The target was an integrase DNA-binding domain-containing protein from Pseudomonadota.

Target sequence: MALKITPLSDSALKAAKPREKPYKLADGEGLYLELMPTASKLWRLKYRHLGKENRLALGSYPEVTLVQARKKRSEARQLISEGKDPFA

Starting antibody Fv, with each chain numbered sequentially: VH: QVQLVQSGAEVKKPGSSVKVSCKASGYNSLIGFISWVRQAPGQGLEWMGRILLLFDQINYAQKFQGRVTITADKSTSTAYMELSSLRSEDTAVYYCARNPPLFDDEDGLQYWGQGTTVTVSS VL: QSVLTQPPSASGTPGQRVTISCSGSSSNIRFGTVNWYQQLPGTAPKLLIYDTKPASRGVPDRFSGSKSGTSASLAISGLQSEDEADYYCAAWDDSLSAGVFGGGIKLTVL

In silico complex, binder last:
């Protein structure tokens, strides 16, 4: 099975409903929206650093829009790939 | 390792403002939060807010919304917390703290400043 | 009133196993990470437990965390006199978009 992710849309984000457990809506390249049972919609960026998987909280939808979240993803990923945020 | 060094103690009058600084040294990361936590004499810890340094992304506790302003100067690795309209119940030790790298949840505050005592009295 | 509820005090004797509780909700403990801080008198808090395990090599492995549903627990086995301190649970609350602390619990070693 190919690891293809259909990018999110504003309509998908607005239509998303909470479930009994948290679930994720992926946008690709590590960005996803986590939908909490409380109805909170939380932007996260999954990334790897020093062989370990980490995640970064990027704010809440809709205060942080899809466009803003994608920009944050791009900026964070560029910094990590260039090694400019080595913790040292 | 990482050190967080805070500005010195302050004595303030009711109605005034205080601005506490928190300079990070030994470890400098833009992907991380600096959080502010206070503790009144004989009381528990109280979370005030945090800033994600890379994006100046801020969260405030509802109790302090409108009175607290958190900022950062990335060039000096220094965060600031300003609390306005001070009252006697704002007398407390104010701490800055930050998560270590590689923790999944940014609320694990591994590194703490020494604390800044703010006394509000007339 | 604290978002996370802890009893105000607990006690034990040296060598005993002590469990310290923390009660929260679905917006914090149930689906999130719970951390524990130890505060010795006159000092800044220290991150003791990250989620369920000691946060660093300097934390003895006799300290451990667990959670079930909306409640979390800190367990201390082989209680020692230097464990006398205040203990705080903490979590992120996704409804408040804020960090939250329990009210703290004073542990006395008799």
């Amino acid at each position: 099975m190919a690891l293809k992710i259909t990018p999110l849309s504003d309509s998908a984000l607005k239509a998303a409903k909470p479930r009994e457990k948290p679930y994720k809506l992926a946008d690709g390249e590590g960005l996803y929206l986590e939908l909490m049972p409380t109805a909170s919609k939380l932007w996260r960026l999954k990334y790897r650093h020093l062989g370990k998987e980490n995640r970064l909280a990027l704010g809440s939808y809709p205060e942080v829009t899809l466009v803003q979240a994608r920009k944050k993803r791009s900026e964070a990923r560029q910094l990590i790939s260039e090694g400019k945020d080595p913790f040292a | 390792q990482v050190q967080l060094v805070q500005s010195g103690a302050e004595v303030k009058k009711p109605g005034s403002s205080v601005k506490v600084s928190c300079k990070a040294s030994g470890y400098n990361s833009l992907i991380g939060f600096i959080s502010w936590v206070r503790q009144a004499p004989g009381q528990g810890l109280e979370w005030m807010g945090r800033i994600l340094l890379l994006f100046d992304q801020i969260n405030y506790a509802q109790k302090f919304q409108g009175r607290v302003t958190i900022t950062a100067d990335k060039s000096t690795s220094t965060a600031y917390m300003e609390l306005s309209s001070l009252r006697s119940e704002d007398t407390a030790v104010y701490y800055c703290a930050r998560n270590p790298p590689l923790f999944d949840d940014e609320d694990g505050l591994q590194y703490w400043g020494q604390g800044t005592t703010v006394t509000v009295s007339s | 009133q604290s978002v996370l509820t802890q009893p105000p005090s607990a006690s034990g004797t040296p060598g005993q196993r002590v469990t310290i509780s923390c009660s929260g909700s679905s917006s914090n403990i149930r689906f999130g990470t719970v951390n524990w801080y130890q505060q010795l008198p006159g000092t800044a808090p220290k991150l003791l437990i990250y989620d369920t395990k000691p946060a660093s090599r300097g934390v003895p492995d006799r300290f451990s965390g667990s959670k079930s549903g909306t409640s979390a627990s800190l367990a201390i086995s082989g209680l020692q006199s230097e464990d006398e301190a205040d203990y705080y649970c903490a979590a992120w609350d996704d409804s408040l978009s804020a960090g939250v602390f329990g009210g703290g619990i004073k542990l006395t070693v008799l």

All structures and binding effects described here came from computation, not from measurement.

The first trial changed heavy Leu52 to Phe and heavy Phe55 to His, both in CDR-H2. Leu52 had rested on target Leu56, and Phe55 against target Leu58, Lys72 and Glu75. Predicted affinity fell sharply from that of the starting design, which remained the baseline. No reliable binding pose emerged. Crowding at position 52 or a more polar ring at 55 may have spoiled the fit against the target's leucines.

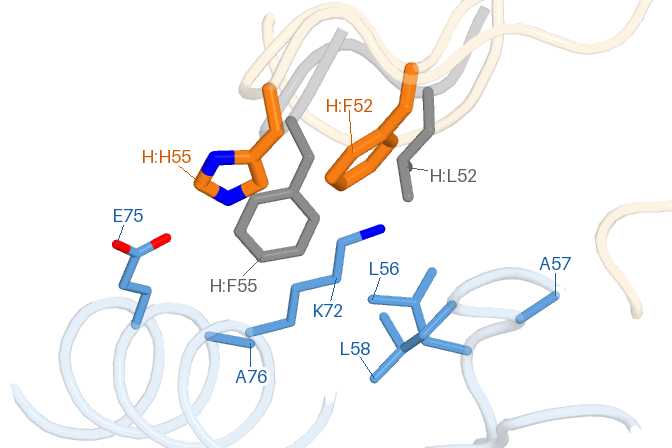
Heavy Leu52 to Phe and Phe55 to His, overlaid on the baseline pose near target Leu56, Leu58 and Lys72, with old side chains gray, new ones orange and target residues blue. Only one of the repeated predictions is pictured each time, with dashes for its possible hydrogen bonds; the description keeps to bonds found in a majority of the models.

Trial 2 paired heavy Leu30 to Phe in CDR-H1 with heavy Glu106 to Asp in CDR-H3. Leu30 had contacted Leu79 on a target helix, while Glu106 had only grazed target Arg55 and Ala57. The calculation strongly disfavored the pair and could not place the antibody with confidence. The ring may have been too bulky beside the helix, though the shortened acid could also have contributed.

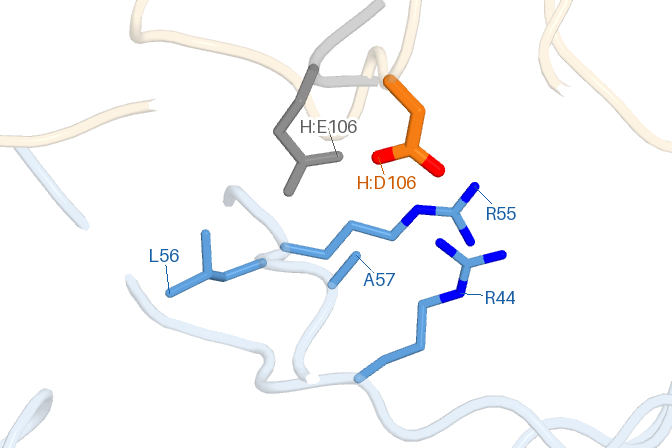
Heavy Glu106 to Asp, overlaid on the baseline pose near target Arg44, Arg55 and Ala57.

Trial 3 made light Phe31 to Gly in CDR-L1 and light Asp94 to Gly in CDR-L3. Phe31 had lain against target Lys21, Pro22 and Pro37. Asp94 had touched target Met36 and Ser40, hydrogen bonding to Thr38 and, through backbone, to Ser40. The variant ranked far lower, and its pose was uncertain. Removing both side chains probably stripped away much of the light chain's grip and loosened its loops.

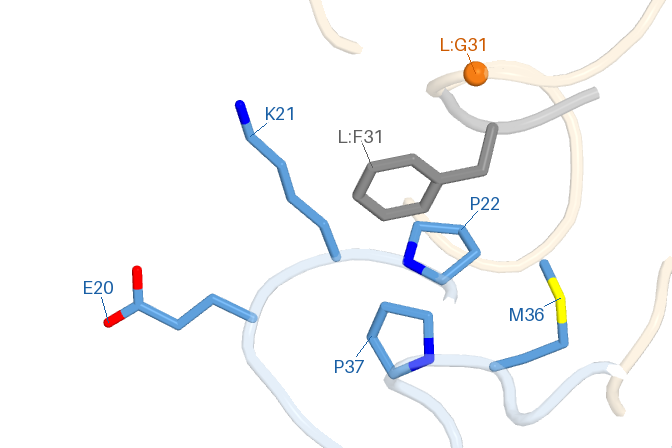
Light Phe31 to Gly, overlaid on the baseline pose beside target Lys21, Pro22 and Pro37.

In trial 4, heavy Leu52 to Val altered the residue on target Leu56, and light Asp94 to Asn altered the one beside target Met36, Thr38 and Ser40. Together they were predicted to be very harmful. There was no dependable pose to explain why, but valine's shorter reach and the loss of aspartate's charge were both plausible causes.

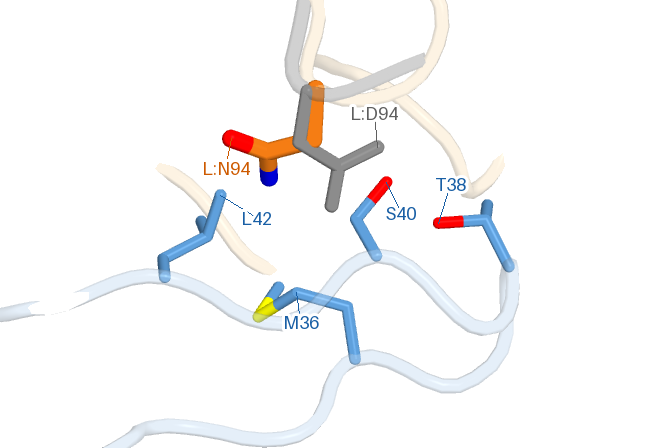
Light Asp94 to Asn, overlaid on the baseline pose near target Met36, Thr38 and Ser40.

Trial 5 combined heavy Ser29 to Asp with heavy Leu30 to Phe. Ser29 had hydrogen bonded to target Asp85 and touched Phe87, while Leu30 had met target Leu79. The combination was expected to hurt badly and gave no trustworthy complex. An acid facing target Asp85 would probably be repelled, although Phe30, shared with trial 2, was also suspect.

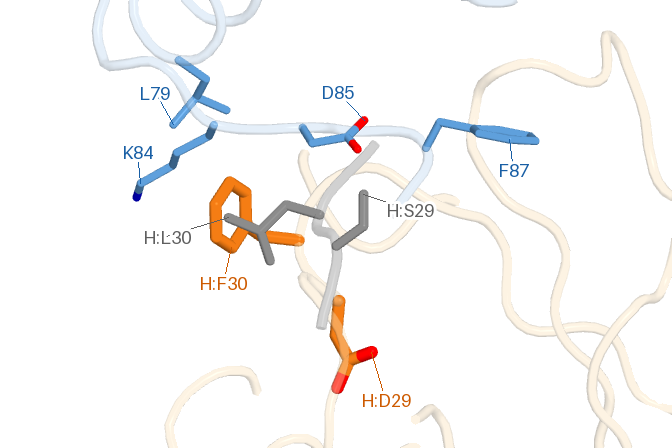
Heavy Ser29 to Asp and Leu30 to Phe, with target Leu79, Asp85 and Phe87.

Trial 6 introduced heavy Tyr27 to Ala in CDR-H1 and light Ser97 to Lys in CDR-L3. The tyrosine had leaned on target Phe87, and the serine had brushed target Ser60. This design ranked lower. Lys97 hydrogen bonded to target Ser40, but Ala27 only skimmed target Pro86, and heavy chain contacts with target Leu56, Ile80 and the Ala57 backbone disappeared. Lost packing seemed to outweigh the gains.

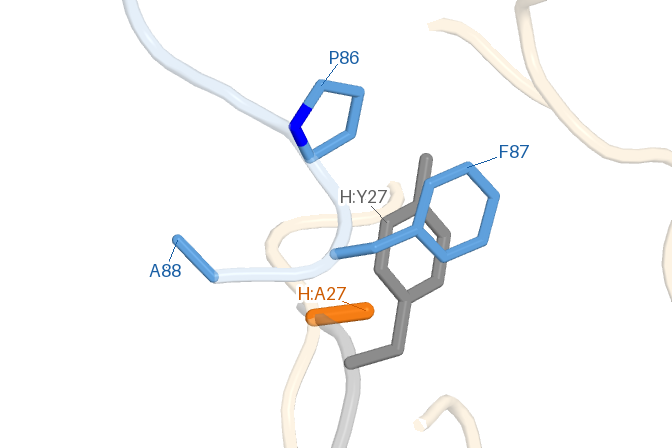
Heavy Tyr27 to Ala beside target Pro86 and Phe87.

Trial 7 made heavy Ile31 to Leu in CDR-H1 and heavy Leu102 to Phe in CDR-H3. Ile31 had sat among target Leu56, Leu79, Ile80 and Asp85, and Leu102 against target His49. Predicted affinity rose, and both mutations entered the baseline. Leu31 reached target Tyr47 in place of Leu56 and kept the other partners. Phe102 lay against target Lys52 and made a backbone hydrogen bond to Asn54. Leucine, which branches farther from the backbone than isoleucine, may have suited this largely hydrophobic patch better, but neither mutation was tested alone.

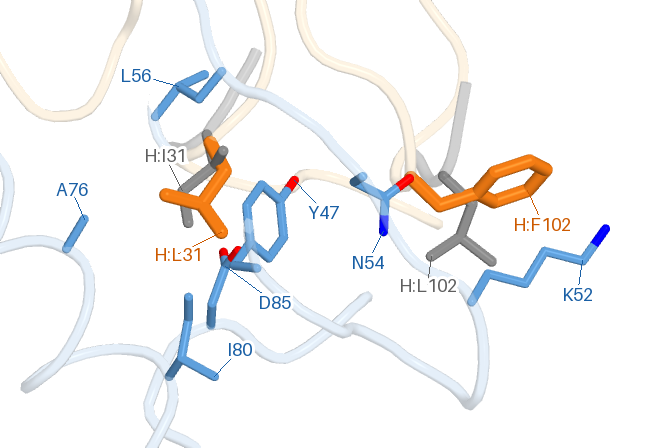
Heavy Ile31 to Leu and Leu102 to Phe, with target Tyr47, Lys52, Asn54 and Ile80.

Trial 8 changed light Asp94 to Ser and light Ser95 to Gly. In the new baseline, Asp94 had contacted target Met36 and Ser40, and Ser95 had just reached Ser40. The calculation heavily disfavored the result. Ser94 made only a backbone hydrogen bond to target Ser40, and heavy Ser29 lost its bond to target Asp85. Smaller side chains and a more flexible CDR-L3 may have unsettled the wider interface.

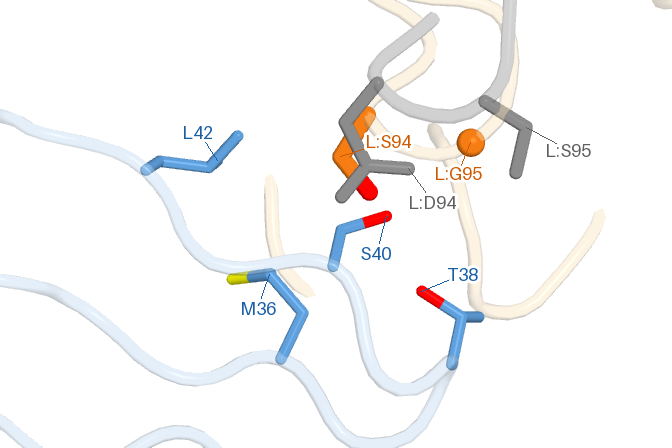
Light Asp94 to Ser and Ser95 to Gly near target Met36, Thr38 and Ser40.

Heavy Ser29 to Arg and heavy Phe33 to Ser followed in trial 9. Ser29 had engaged target Asp85 and Phe87, whereas Phe33 had made only glancing contact with target Ala57. Predicted affinity dropped steeply. Neither new residue held a consistent contact, and the antibody shifted, giving up interactions with target Tyr47, Leu56 and Ala57. Arginine may not have fitted the serine's space, or Phe33 may have been supporting the surrounding loops.

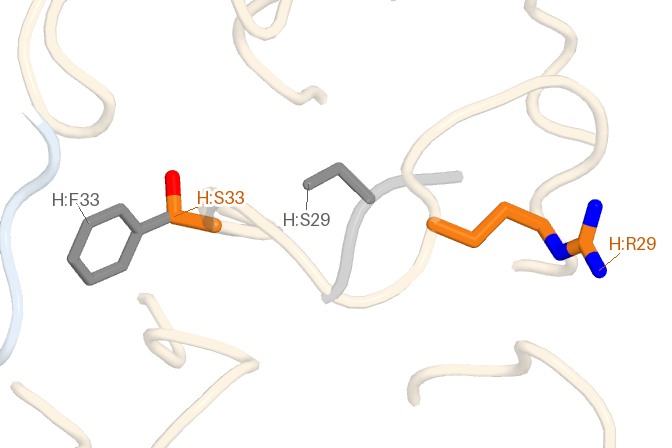
Heavy Ser29 to Arg and Phe33 to Ser, with the old binder overlaid on the new pose.

Trial 10 combined heavy Tyr27 to Ile with heavy Gln57 to Ile. Tyr27 had rested on target Phe87. Gln57, in CDR-H2, had lain against target Leu58 while hydrogen bonding to Lys72 and the Ala57 backbone. The pair was predicted to be harmful. Ile57 touched target Leu58 and Lys72 without those bonds, and Ile27 scarcely reached target Pro86 and Phe87. Plain hydrocarbon apparently could not stand in for the amide, the aromatic ring, or both.

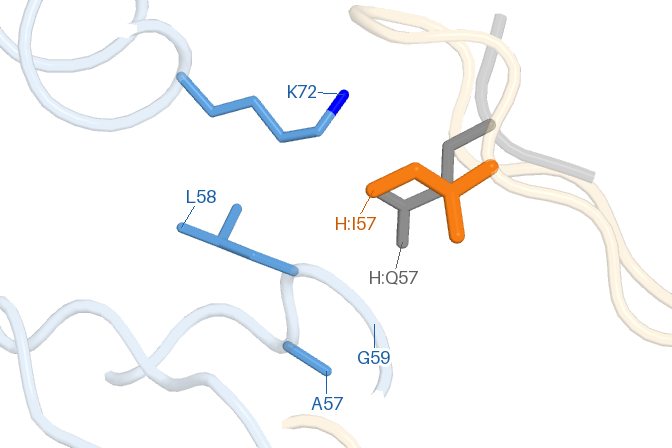
Heavy Gln57 to Ile beside target Ala57, Leu58 and Lys72.

Trial 11 altered CDR-L1 through light Ser27 to Val and light Phe31 to Leu. Ser27 had grazed target Thr38, and Phe31 had covered target Pro22 and Pro37. The design ranked far below the baseline, with no convincing pose. Aromatic rings often stack well on prolines, so losing the ring was a reasonable explanation, though the valine could not be ruled out.

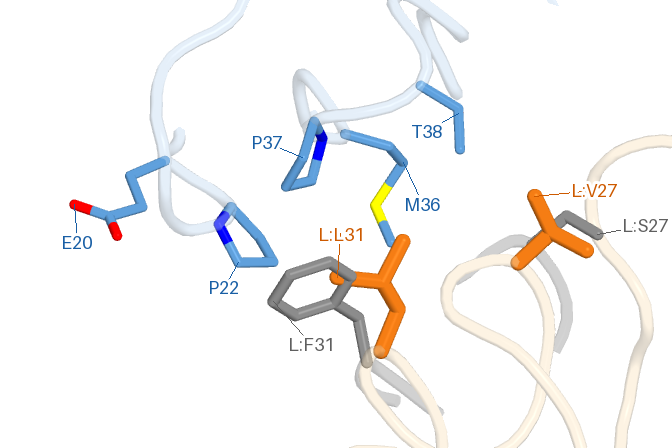
Light Ser27 to Val and Phe31 to Leu near target Pro22, Pro37 and Thr38.

Trial 12 made heavy Phe102 to Ser and light Ser95 to Ile. Phe102 had contacted target Lys52 and Asn54, while Ser95 had lightly touched target Ser40. The calculation favored this pair, and both mutations were carried forward. Ser102 only brushed target Asn54, but Ile95 settled against target Thr38, and light Asp94 gained packing with Thr38 and a hydrogen bond to Ser40. A snugger CDR-L3 may have driven the gain, although the mutations were not separated. The ring at heavy 102 was evidently dispensable in this setting.

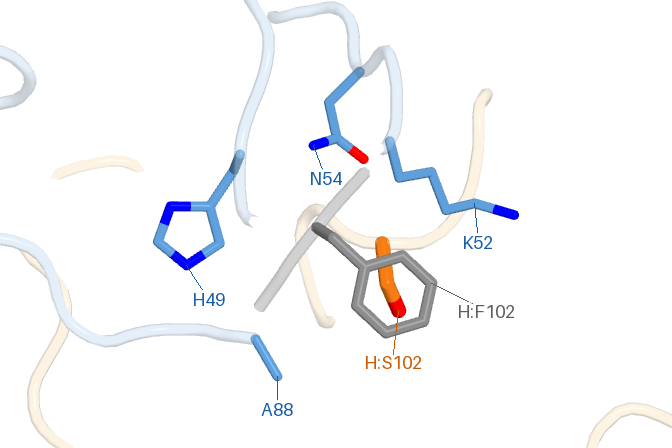
Heavy Phe102 to Ser near target His49, Lys52 and Asn54.

In trial 13, heavy Phe55 to His accompanied heavy Tyr111 to Phe in CDR-H3. Phe55 had nestled against target Leu58, Lys72 and Glu75, while Tyr111 had no lasting target contact. The mutations were expected to hurt greatly, and the binding mode was left unresolved. As in trial 1, histidine may have been too polar for this spot, though an indirect effect from position 111 remained possible.

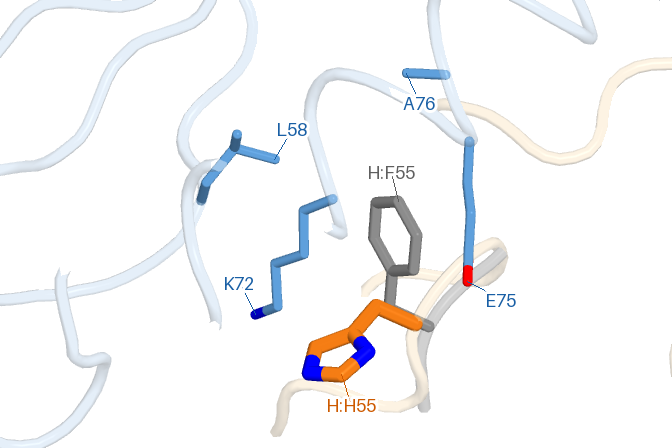
Heavy Phe55 to His, overlaid on the baseline pose beside target Leu58, Lys72 and Glu75.

Trial 14 joined heavy Leu30 to Phe with heavy Leu31 to Asp. Leu30 had touched target Leu79, and Leu31 was by then surrounded by target Tyr47, Leu56, Ala76, Leu79, Ile80 and Asp85. Predicted affinity fell a long way, and no credible pose was found. Burying a carboxylate among hydrophobic residues, next to another acid, was probably costly. Phe30 again came with a partner, so its own effect stayed unknown.

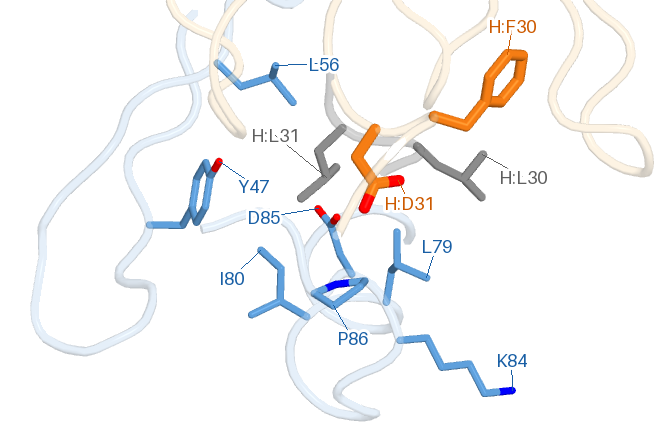
Heavy Leu30 to Phe and Leu31 to Asp, overlaid on the baseline pose near target Tyr47, Leu79, Ile80 and Asp85.

Trial 15 introduced heavy Gln57 to Met and heavy Ser102 to Lys. Gln57 had bridged target Ala57, Leu58 and Lys72, and Ser102 had skimmed target Asn54. The variant ranked lower. Met57 kept only the Leu58 contact, while Lys102 formed a backbone-to-backbone hydrogen bond with target Arg55. Some heavy chain packing against target Asp85 and Phe87 also vanished. Together with trial 10, this suggested that glutamine's hydrogen bonds mattered.

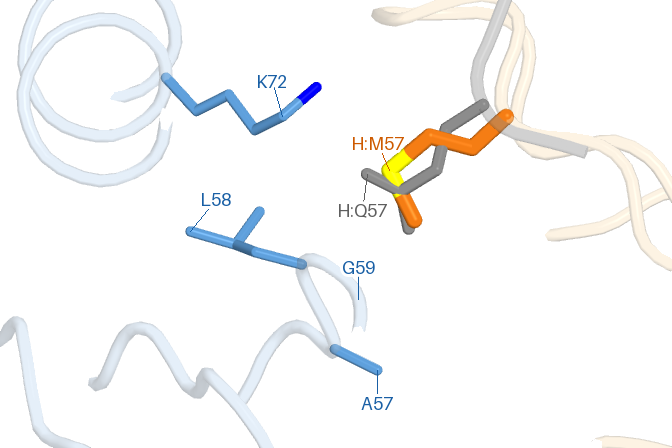
Heavy Gln57 to Met beside target Ala57, Leu58 and Lys72.

Trial 16 changed heavy Leu54 to Asp in CDR-H2 and light Asp94 to Thr. Leu54 had sat on target Ala76, and Asp94 had touched target Met36 while hydrogen bonding to Thr38 and Ser40. The pair was predicted to be severely harmful, and the antibody could not be positioned reliably. A charge against the helix's nonpolar face, a disrupted hydrogen bond network in CDR-L3, or both could have been responsible.

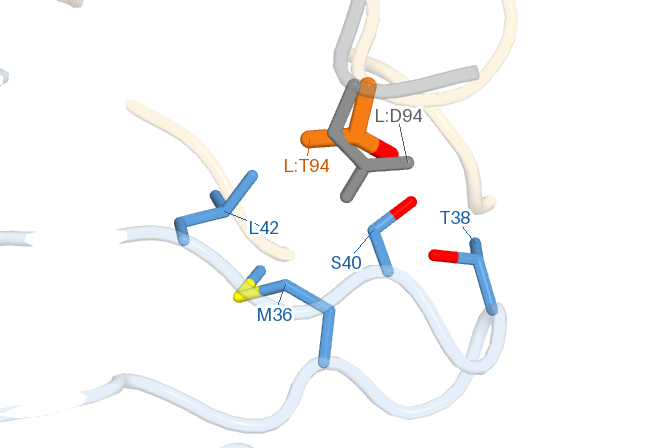
Light Asp94 to Thr, overlaid on the baseline pose near target Met36, Thr38 and Ser40.

Trial 17 made heavy Ser29 to Phe and heavy Asp104 to Tyr. Ser29 had bonded to target Asp85 and touched Phe87, while Asp104, in CDR-H3, had only marginal contact with target Arg55. The calculation disfavored this by a wide margin. Tyr104 lay against target Asn54 and Arg55, but Phe29 found no stable partner, and some packing on target Leu56 and Ile80 was lost. Like the Asp and Arg variants, this hinted that position 29 suited a small hydrogen bond donor.

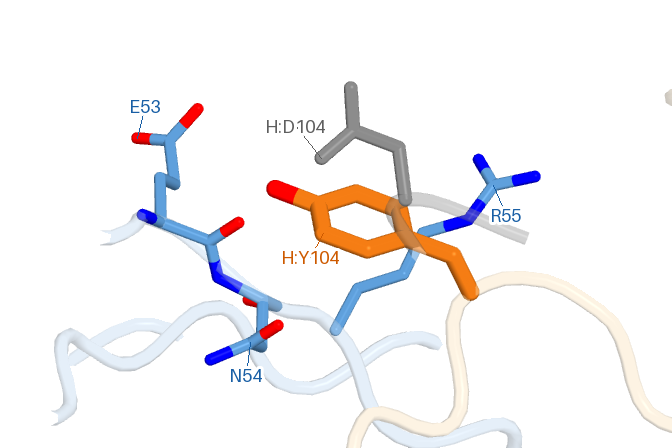
Heavy Asp104 to Tyr near target Glu53, Asn54 and Arg55.

Trial 18 combined heavy Pro101 to Tyr in CDR-H3 with light Asp94 to Ser. Pro101 had rested on target Phe87, and Asp94 had engaged target Met36, Thr38 and Ser40. The design ranked much lower. Tyr101 contacted target His49 instead, Ser94 retained only the backbone bond to target Ser40, and heavy Leu31 lost touch with target Asp85. Both chains probably gave up useful anchors.

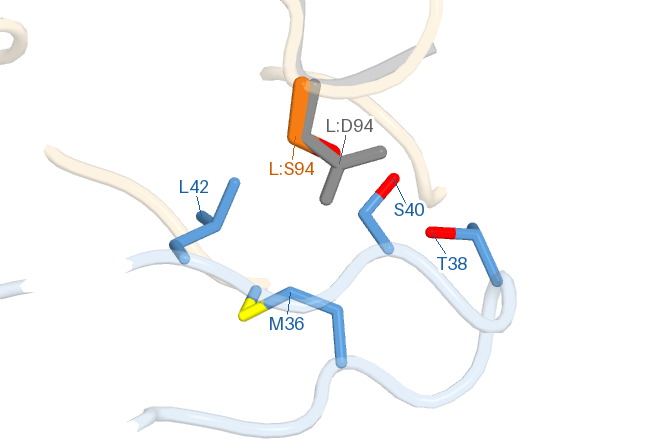
Light Asp94 to Ser beside target Met36, Thr38 and Ser40.

The best design overall came from trial 12. It differed from the start by heavy Ile31 to Leu, heavy Leu102 to Ser and light Ser95 to Ile, ranked far higher than the start, and had a confidently predicted interface.

Final sequence: VH: QVQLVQSGAEVKKPGSSVKVSCKASGYNSLLGFISWVRQAPGQGLEWMGRILLLFDQINYAQKFQGRVTITADKSTSTAYMELSSLRSEDTAVYYCARNPPSFDDEDGLQYWGQGTTVTVSS VL: QSVLTQPPSASGTPGQRVTISCSGSSSNIRFGTVNWYQQLPGTAPKLLIYDTKPASRGVPDRFSGSKSGTSASLAISGLQSEDEADYYCAAWDDILSAGVFGGGIKLTVL

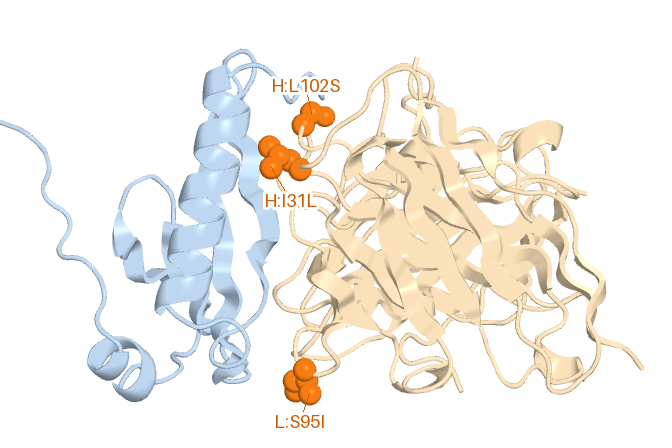
The whole final complex, with the target pale blue, the binder pale orange and side chains that differ from the start as orange spheres.

The predictions favored a hydrophobic heavy chain core spanning the target's strands and helix. Heavy Leu31 sat among target Tyr47, Leu56, Ala76, Leu79 and Ile80, supported by aliphatic side chains at heavy 30, 52 and 54 and by heavy Phe55 on target Leu58. Heavy Tyr27 and Pro101 met target Phe87. Around this core, the preferred polar residues were a small hydroxyl at heavy 29 for target Asp85 and an amide at heavy 57 for target Lys72 and the Ala57 backbone. Heavy Glu106 formed a salt bridge with target Arg44 in the final model, while heavy 102 did not need bulk.

On the light chain, the predictions favored an aromatic ring at 31 against target Pro22 and Pro37, aspartate at 94 bonding to target Thr38 and Ser40, and isoleucine at 95 against Thr38. They disfavored designs with acids at heavy 31 or 54, phenylalanine at heavy 30, histidine at heavy 55, nonpolar residues at heavy 57, a resized heavy 52, or any tested replacement of heavy Tyr27, heavy Ser29, light Phe31 or light Asp94. Because every trial changed two residues, each single-position preference remained an inference.